Researcher: The target is a DUF4326 domain-containing protein from Frankiaceae: MGAGETAVVRLPGLYQPYGPLLRHLRAAGLLVRIGRGTPWGNPYRLRPGASVDERAEVIAAYERDLLARPDLLARLPELRGRALGCWCAPLPCHGDVLARLANVAGQAGS

The starting minibinder is: SGVSAAERREIIRDVKQSFREGGFASEADAKRMAREFIRLYKRLLRGTSDPRARSIYTIIINGNEFWIRDPERFLATPDGEVDANQ

This is the structural model for those sequences.
Amino acid sequence: MGAGETAVVRLPGLYQPYGPLLRHLRAAGLLVRIGRGTPWGNPYRLRPGASVDERAEVIAAYERDLLARPDLLARLPELRGRALGCWCAPLPCHGDVLARLANVAGQAGS
Amino acid sequence: SGVSAAERREIIRDVKQSFREGGFASEADAKRMAREFIRLYKRLLRGTSDPRARSIYTIIINGNEFWIRDPERFLATPDGEVDANQ
Repeated sequence: MGAGETAVVRLPGLYQPYGPLLRHLRAAGLLVRIGRGTPWGNPYRLRPGASVDERAEVIAAYERDLLARPDLLARLPELRGRALGCWCAPLPCHGDVLARLANVAGQAGS
Repeated sequence: SGVSAAERREIIRDVKQSFREGGFASEADAKRMAREFIRLYKRLLRGTSDPRARSIYTIIINGNEFWIRDPERFLATPDGEVDANQ
């Protein structure tokens, strides 16, 4: 489909080679941090070395929690066209949930 | 528009600095990363109708495309003239 979307961007890329550019996006309001300490943060923890299945369960729990938060759901369209900064990329993470749901929310699906 | 000439120069400077300081193993690796960056910013561009955001993403895309075509020339071109060399 390729329609206008948001995408998860790995925050470690801020160190090399794309650090200056990601900082520029943040200053311009085009980088949304989604880690702990933000409204988008994932409260469900993964142990180091967690299996693929354990990671999937945490992500599913995050999605269920998000779907029960109408205040956050109403804000999902704000994420479209902005990069979502996450420390966990390219591993699957809660940012994938946010990106997917923001894209659906931005399509007037009435 | 919504992006000043000064801001455009800053964005191009940041793109250049990413390639100057990137620590890539080879030019081919750097070009591979530039193509991934272009794909990322094209997705973001499609996600917004805000003219300022669209201008910023377009500048970044064009800069990475210019670098891929001719890295040495891109780095040598004054920051304010990069878009003129599309």

Modeller: All structures and binding outcomes here are computed predictions, not measurements.

Researcher: The first step is D14L/M33Q/E72K. Binder D14 in helix 1 rests against target P20 and L21, M33 in helix 2 meets target Y18, and E72 in helix 4 has no steady contact. Is the predicted effect on affinity enhancing, neutral or detrimental?

Modeller: Enhancing, so this becomes the running best. L14 keeps both contacts and adds target H24, Q33 only grazes target P17 and Y18, and K72 stays free. Leucine plausibly suits that largely nonpolar patch better than aspartate, though no substitution is isolated.

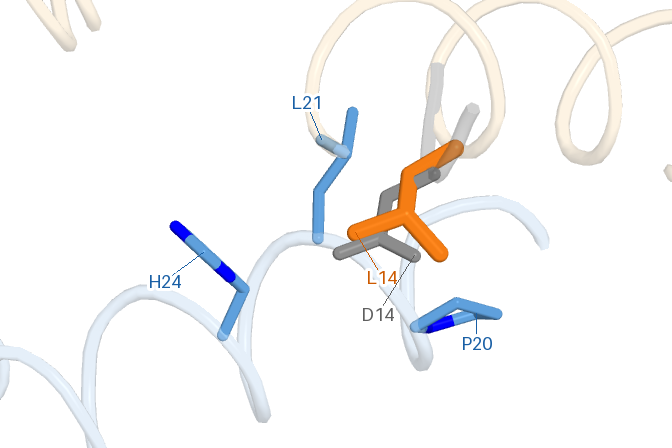
D14L beside target P20, L21 and H24, with the old side chain gray, the new one orange and target residues blue. In every panel, a dashed line is a polar contact in that particular model; the text counts only contacts that most of the models share.

Researcher: In helix 2, A34 grazes target Y18, while R43 contacts target G4 and hydrogen-bonds to the T6 backbone. Loop residue T48 skims target G81. Is A34W/R43H/T48H likely to strengthen binding?

Modeller: No, it is predicted to weaken it greatly. W34 meets target Y18 and H48 bonds to the target's G81 backbone, but H43 only brushes target A7. Binder S18, L44 and Y57 also lose packing, perhaps displaced by the added bulk.

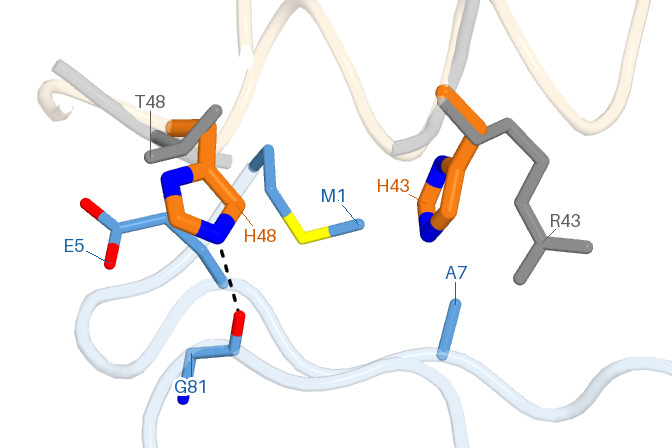
R43H/T48H near target E5, A7 and G81, with the old binder laid onto the new pose.

Researcher: Binder Q33 grazes target P17 and Y18. Further along helix 2, L40 contacts target V9 and L44 covers target G81 through A83, while I56 in helix 3 meets target L30. How would Q33K/L40V/L44F/I56W change the interaction?

Modeller: It would weaken it sharply, by prediction. No reliable pose emerges, so crowding by the larger aromatics is only a guess.

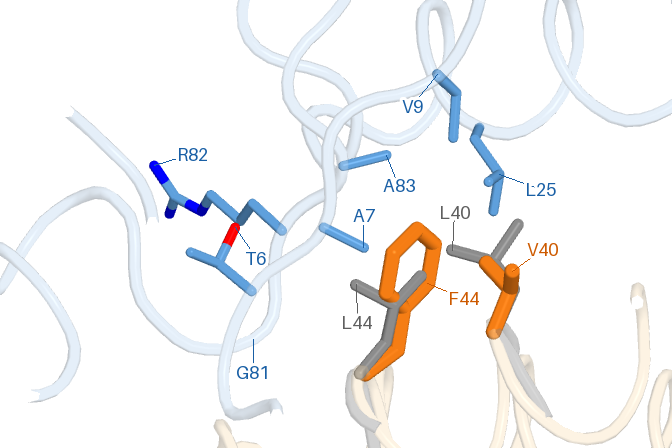
L44F/L40V overlaid on the earlier pose, near target V9, G81, R82 and A83.

Researcher: Binder K42 in helix 2 has no lasting target contact. After K42R, how well does this binder bind?

Modeller: Better than before, the prediction says, and R42 joins the running best. It keeps the positive charge and makes no steady contact either, so the contacts don't explain the gain.

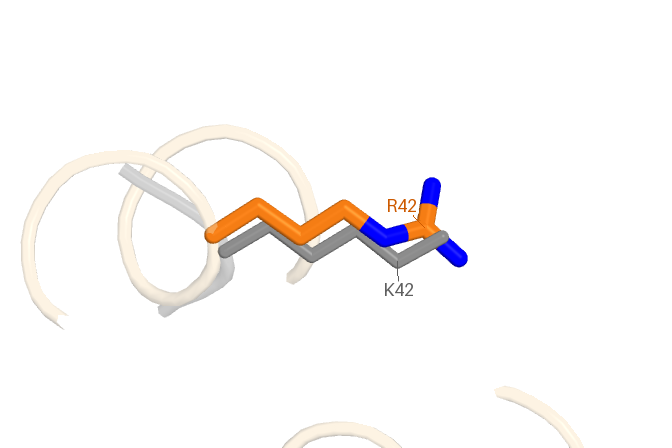
K42R, with no target residue close enough to draw.

Researcher: Binder F37 in helix 2 contacts target Y18 and L21, L40 meets target V9, and Y41 meets target L25. In helix 3, Y57 lies against target L30 and G81, hydrogen-bonding to the latter's backbone. Any binding penalty from F37R/L40W/Y41K/Y57P?

Modeller: Yes, a large predicted penalty, with no dependable placement. Charges probably fit poorly beside the target's leucines, and proline both removes the bonding side chain and may distort helix 3.

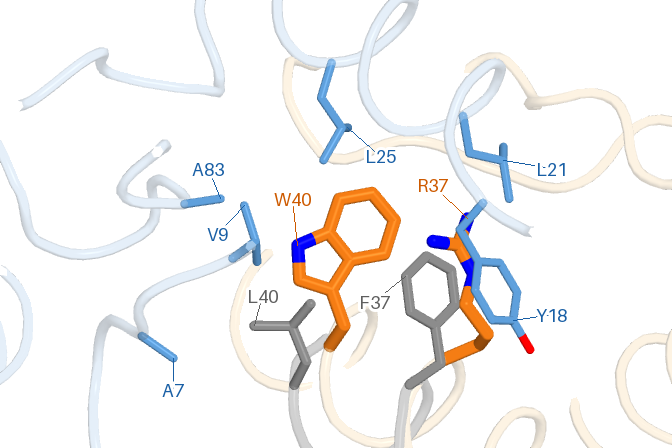
L40W/F37R overlaid on the earlier pose, near target V9, Y18 and L21.

Researcher: Next is Y41L/I56T/Y57F/N64L. Binder Y41 touches target L25, I56 and Y57 share target L30, Y57 bonds to target G81, and N64 in helix 3 grazes target Y18. How do you classify the effect on affinity?

Modeller: Detrimental, as modelled. L41 loses contact, T56 retains target L30, and L64 still grazes target Y18. F57 packs against target L25 and L30 but lacks the hydroxyl for the G81 bond. That loss may contribute, despite a new bond from the binder's A34 backbone to target Y18.

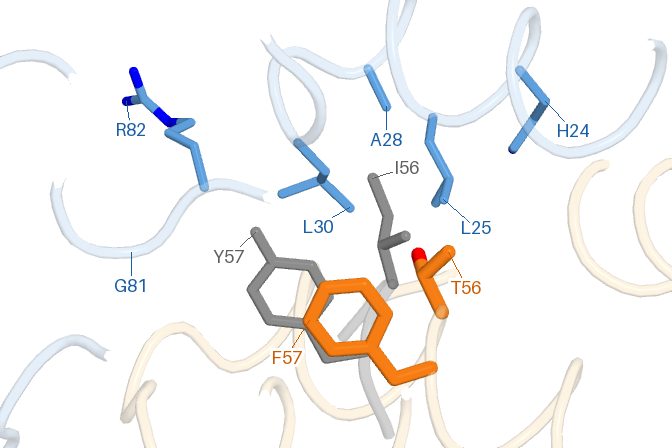
Y57F/I56T beside target L25, L30 and G81.

Researcher: Binder F19 in helix 1 and A34 both brush target Y18, R46 in helix 2 skims target A3 through E5, and Y57 holds target L30 and G81. Is F19Y/A34S/R46Q/Y57G likely to strengthen binding?

Modeller: No, predicted binding is far weaker and the pose is uncertain. Glycine removes the ring and hydroxyl and tends to loosen helices, a plausible cause among these changes.

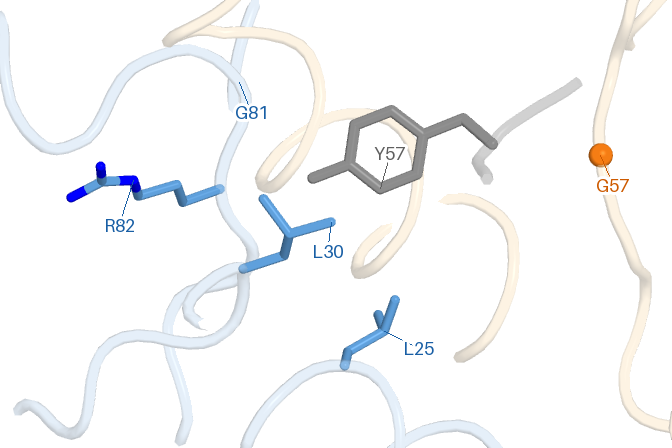
Y57G overlaid on the earlier pose, near target L25, L30 and G81.

Researcher: Binder V15 in helix 1 lightly touches target L21, F37 contacts target Y18 and L21, and R46 skims target A3 through E5. How would V15A/F37L/R46H change the interaction?

Modeller: It is predicted to weaken it greatly, leaving no trustworthy pose. Shrinking two hydrophobic side chains may underfill the space around target L21.

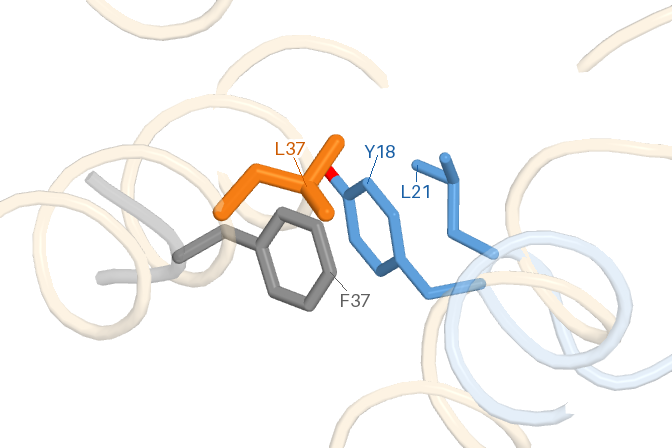
F37L overlaid on the earlier pose, beside target Y18 and L21.

Researcher: Binder E7 in helix 1 packs against and hydrogen-bonds to target H24, loop residue F24 meets target P17, and L40 meets target V9. After E7D/F24M/L40K, how well does it bind?

Modeller: Less well than before, by prediction. D7 loses target H24, probably because aspartate is shorter, and binder S18 loses its bond to target P17. M24 moves to target Y18, K40 reaches target L11 and the R10 backbone, and binder R46 gains a salt bridge with target E5, apparently without compensating.

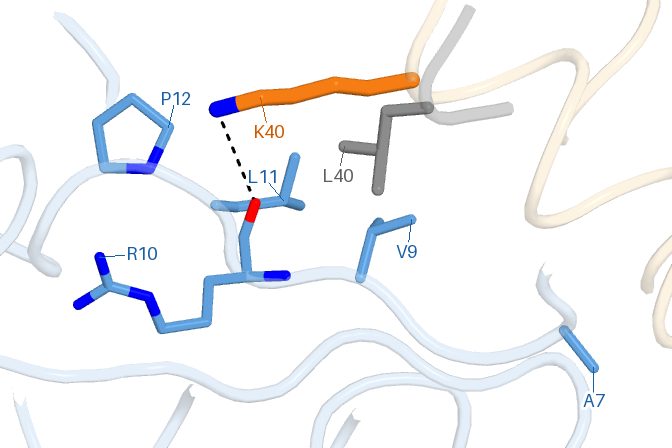
L40K near target V9, R10 and L11.

Researcher: Binder V15 brushes target L21, loop residue G22 skims target Y15 and P17, and F37 contacts target Y18 and L21. Any binding penalty from V15A/G22H/F37L?

Modeller: Yes, a predicted penalty. H22 settles against target P17, but A15 makes no steady contact and L37 keeps only target Y18. Both steps containing V15A/F37L lose ground, suggesting that this pair removes useful packing.

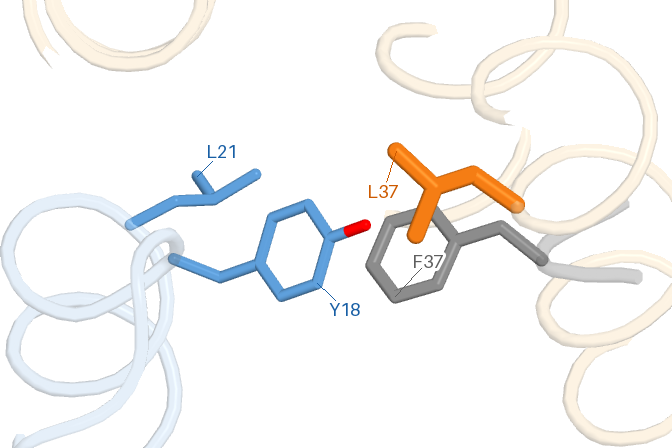
F37L beside target Y18 and L21.

Researcher: Binder R73 in helix 4 has no stable target contact. Is R73K enhancing, neutral or detrimental?

Modeller: Detrimental to predicted affinity. K73 has no stable contact either. Binder F37 loses target L21, but the contacts offer no clear link to the substitution.

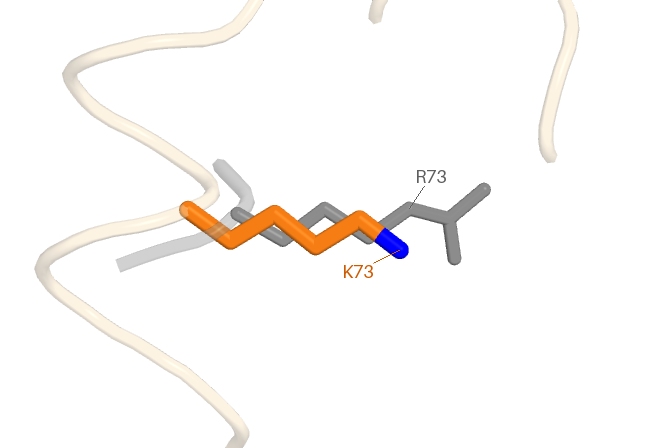
R73K, with no target residue near enough to show.

Researcher: Binder S18 in helix 1 bonds to the target's P17 backbone and contacts target Y18. L40 meets target V9, Y41 meets target L25, and W67 in helix 3 has no steady partner. Is S18N/L40V/Y41L/W67Y likely to strengthen binding?

Modeller: Yes, that is the prediction, and it becomes the running best. Binder N18 now bonds to the backbone of target Y18, while V40 and L41 touch only lightly and Y67 stays free. The binder's A34 backbone gains a bond to target Y18, F37 trades target L21 for L22, Y57 adds target L25, and L14 loses target P20. The longer amide and smaller helix 2 side chains may allow closer seating, but the credit can't be divided.

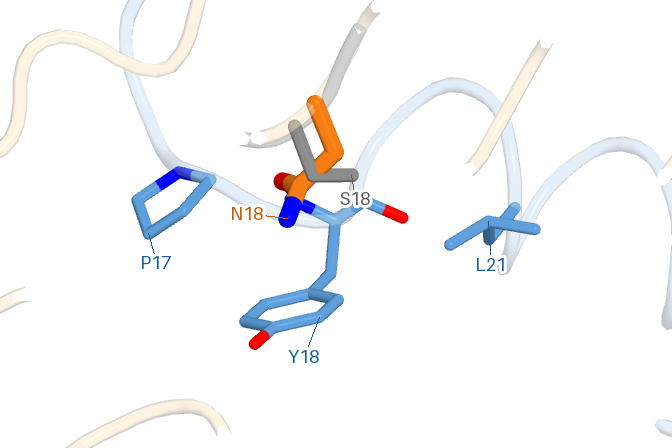
S18N beside target P17, Y18 and L21.

Researcher: Binder F24 now contacts target P17 and Y18, F37 target Y18 and L22, and A53 in helix 3 target L30. Y57 meets target L25 and L30 and bonds to G81. How would F24Y/F37I/A53Q/Y57F change the interaction?

Modeller: It would weaken it substantially in the prediction, with no settled pose. Losing the hydroxyl at 57 while reshaping nonpolar contacts may be responsible.

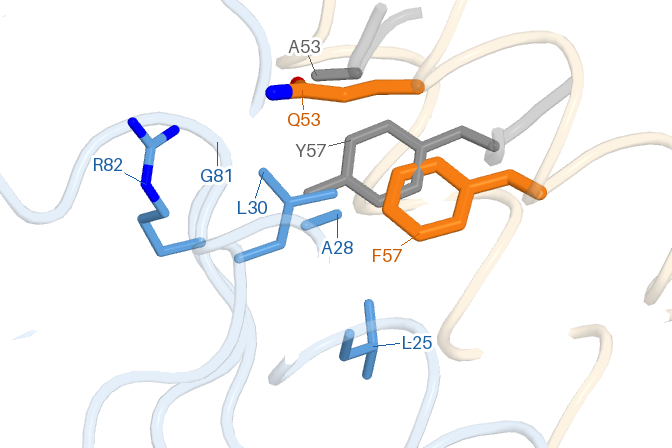
Y57F/A53Q near target L25, L30 and G81.

Researcher: Binder N18 bonds to target Y18, R43 contacts target G4, R46 meets target A3 and bonds to the G4 backbone, and A53 touches target L30. After N18L/R43Y/R46S/A53L, how well does it bind?

Modeller: Far less well, as computed, and its placement is unreliable. Leucine cannot make asparagine's side-chain hydrogen bond, and serine is probably too short to replace arginine's.

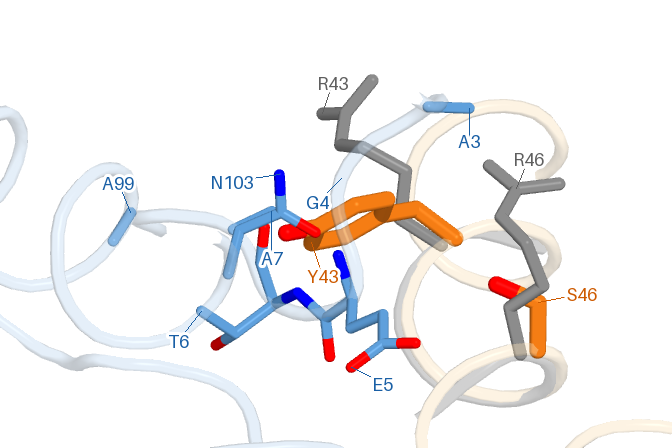
R43Y/R46S overlaid on the earlier pose, near target A3, G4 and E5.

Researcher: Binder L44 contacts target T6 and G81 through A83, R46 holds target A3 and G4, and Y57 engages target L25, L30 and G81. Any binding penalty from L44H/R46H/Y57W?

Modeller: Yes, a heavy predicted penalty, and the pose shifts. H44 keeps only target R82, H46 disengages, and W57 contacts target L25, L30 and A83 without the G81 bond. Binder N18 also loses target Y18. A polar ring at 44 and a larger one at 57 may unseat the binder.

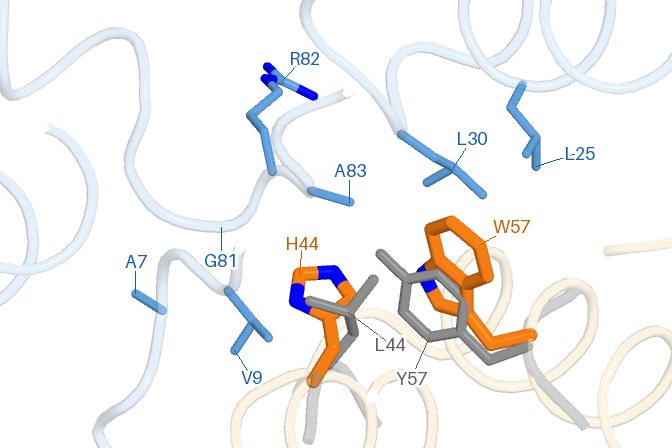
L44H/Y57W near target L25, L30, R82 and A83, with the old binder laid onto the new pose.

Researcher: Binder Y57 rests on target L25 and L30 and bonds to the G81 backbone. How do you classify Y57F alone?

Modeller: Strongly detrimental to predicted affinity. F57 keeps both leucine contacts but loses the bond, and binder R43, L44 and R46 each lose some packing. Only the hydroxyl is removed, so its hydrogen bond probably anchors this region.

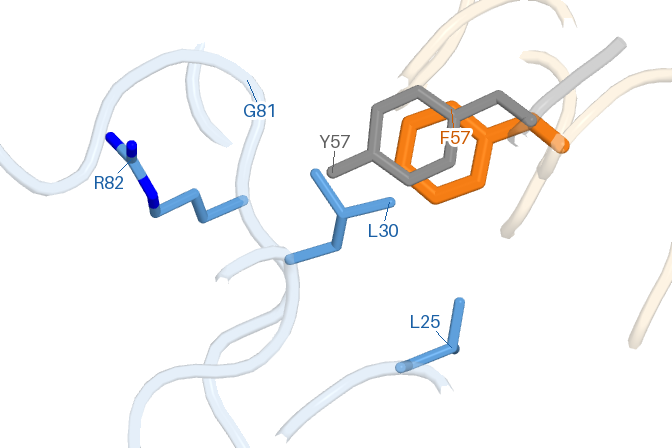
Y57F beside target L25, L30, G81 and R82.

Researcher: Binder E7, N18 and Y57 hydrogen-bond to target H24, Y18 and G81, respectively. Is E7L/N18K/Y57F likely to strengthen binding?

Modeller: No, it is expected to weaken it greatly, and no convincing pose remains. Y57F is costly by itself, so the share of the other substitutions is unknown.

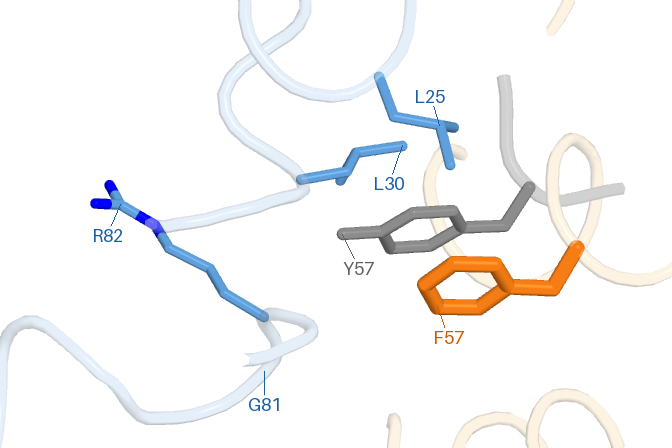
Y57F with target L25, L30 and G81.

Researcher: Which design is best overall?

Modeller: The one carrying D14L/S18N/M33Q/L40V/Y41L/K42R/W67Y/E72K. It has a confidently modelled interface and is predicted to bind far better than the start. Its sequence is: SGVSAAERREIIRLVKQNFREGGFASEADAKRQAREFIRVLRRLLRGTSDPRARSIYTIIINGNEFYIRDPKRFLATPDGEVDANQ

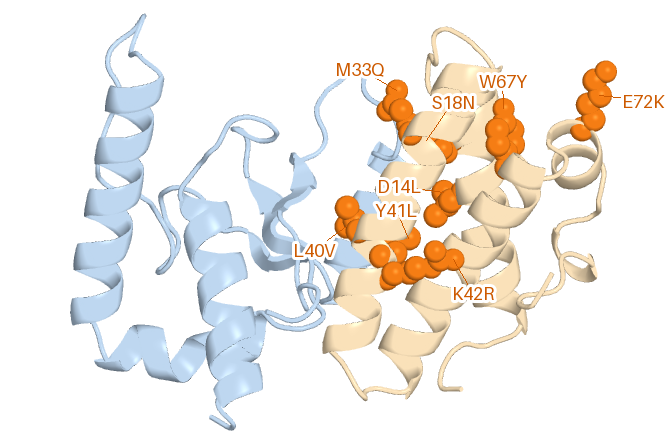
The final complex, with the target pale blue, the binder pale orange and side chains that differ from the start as orange spheres.

Researcher: What does this target want from a binder?

Modeller: The predictions favor nonpolar packing held in place by hydrogen bonds. The clearest case is tyrosine at binder position 57, its ring against target L25 and L30 and its hydroxyl on the G81 backbone.

The other interface preferences rest on grouped substitutions. Helix 1 does well with glutamate at 7 reaching target H24, leucine at 14 against target L21 and H24, and asparagine at 18 bonding to the target's Y18 backbone. Phenylalanines at 24 and 37 also pack against that tyrosine. Leucine at 44 covers target T6 and G81 through A83, arginines at 43 and 46 reach the target's N-terminal loop, and nonpolar A53 and I56 meet target L30. Positions 40 and 41 can accept smaller hydrophobic residues.

The predictions disfavor replacing Y57, even with phenylalanine, and combinations that shrink 15 and 37 together, put rings at 44, or bring positive charges to 37, 40 or 41.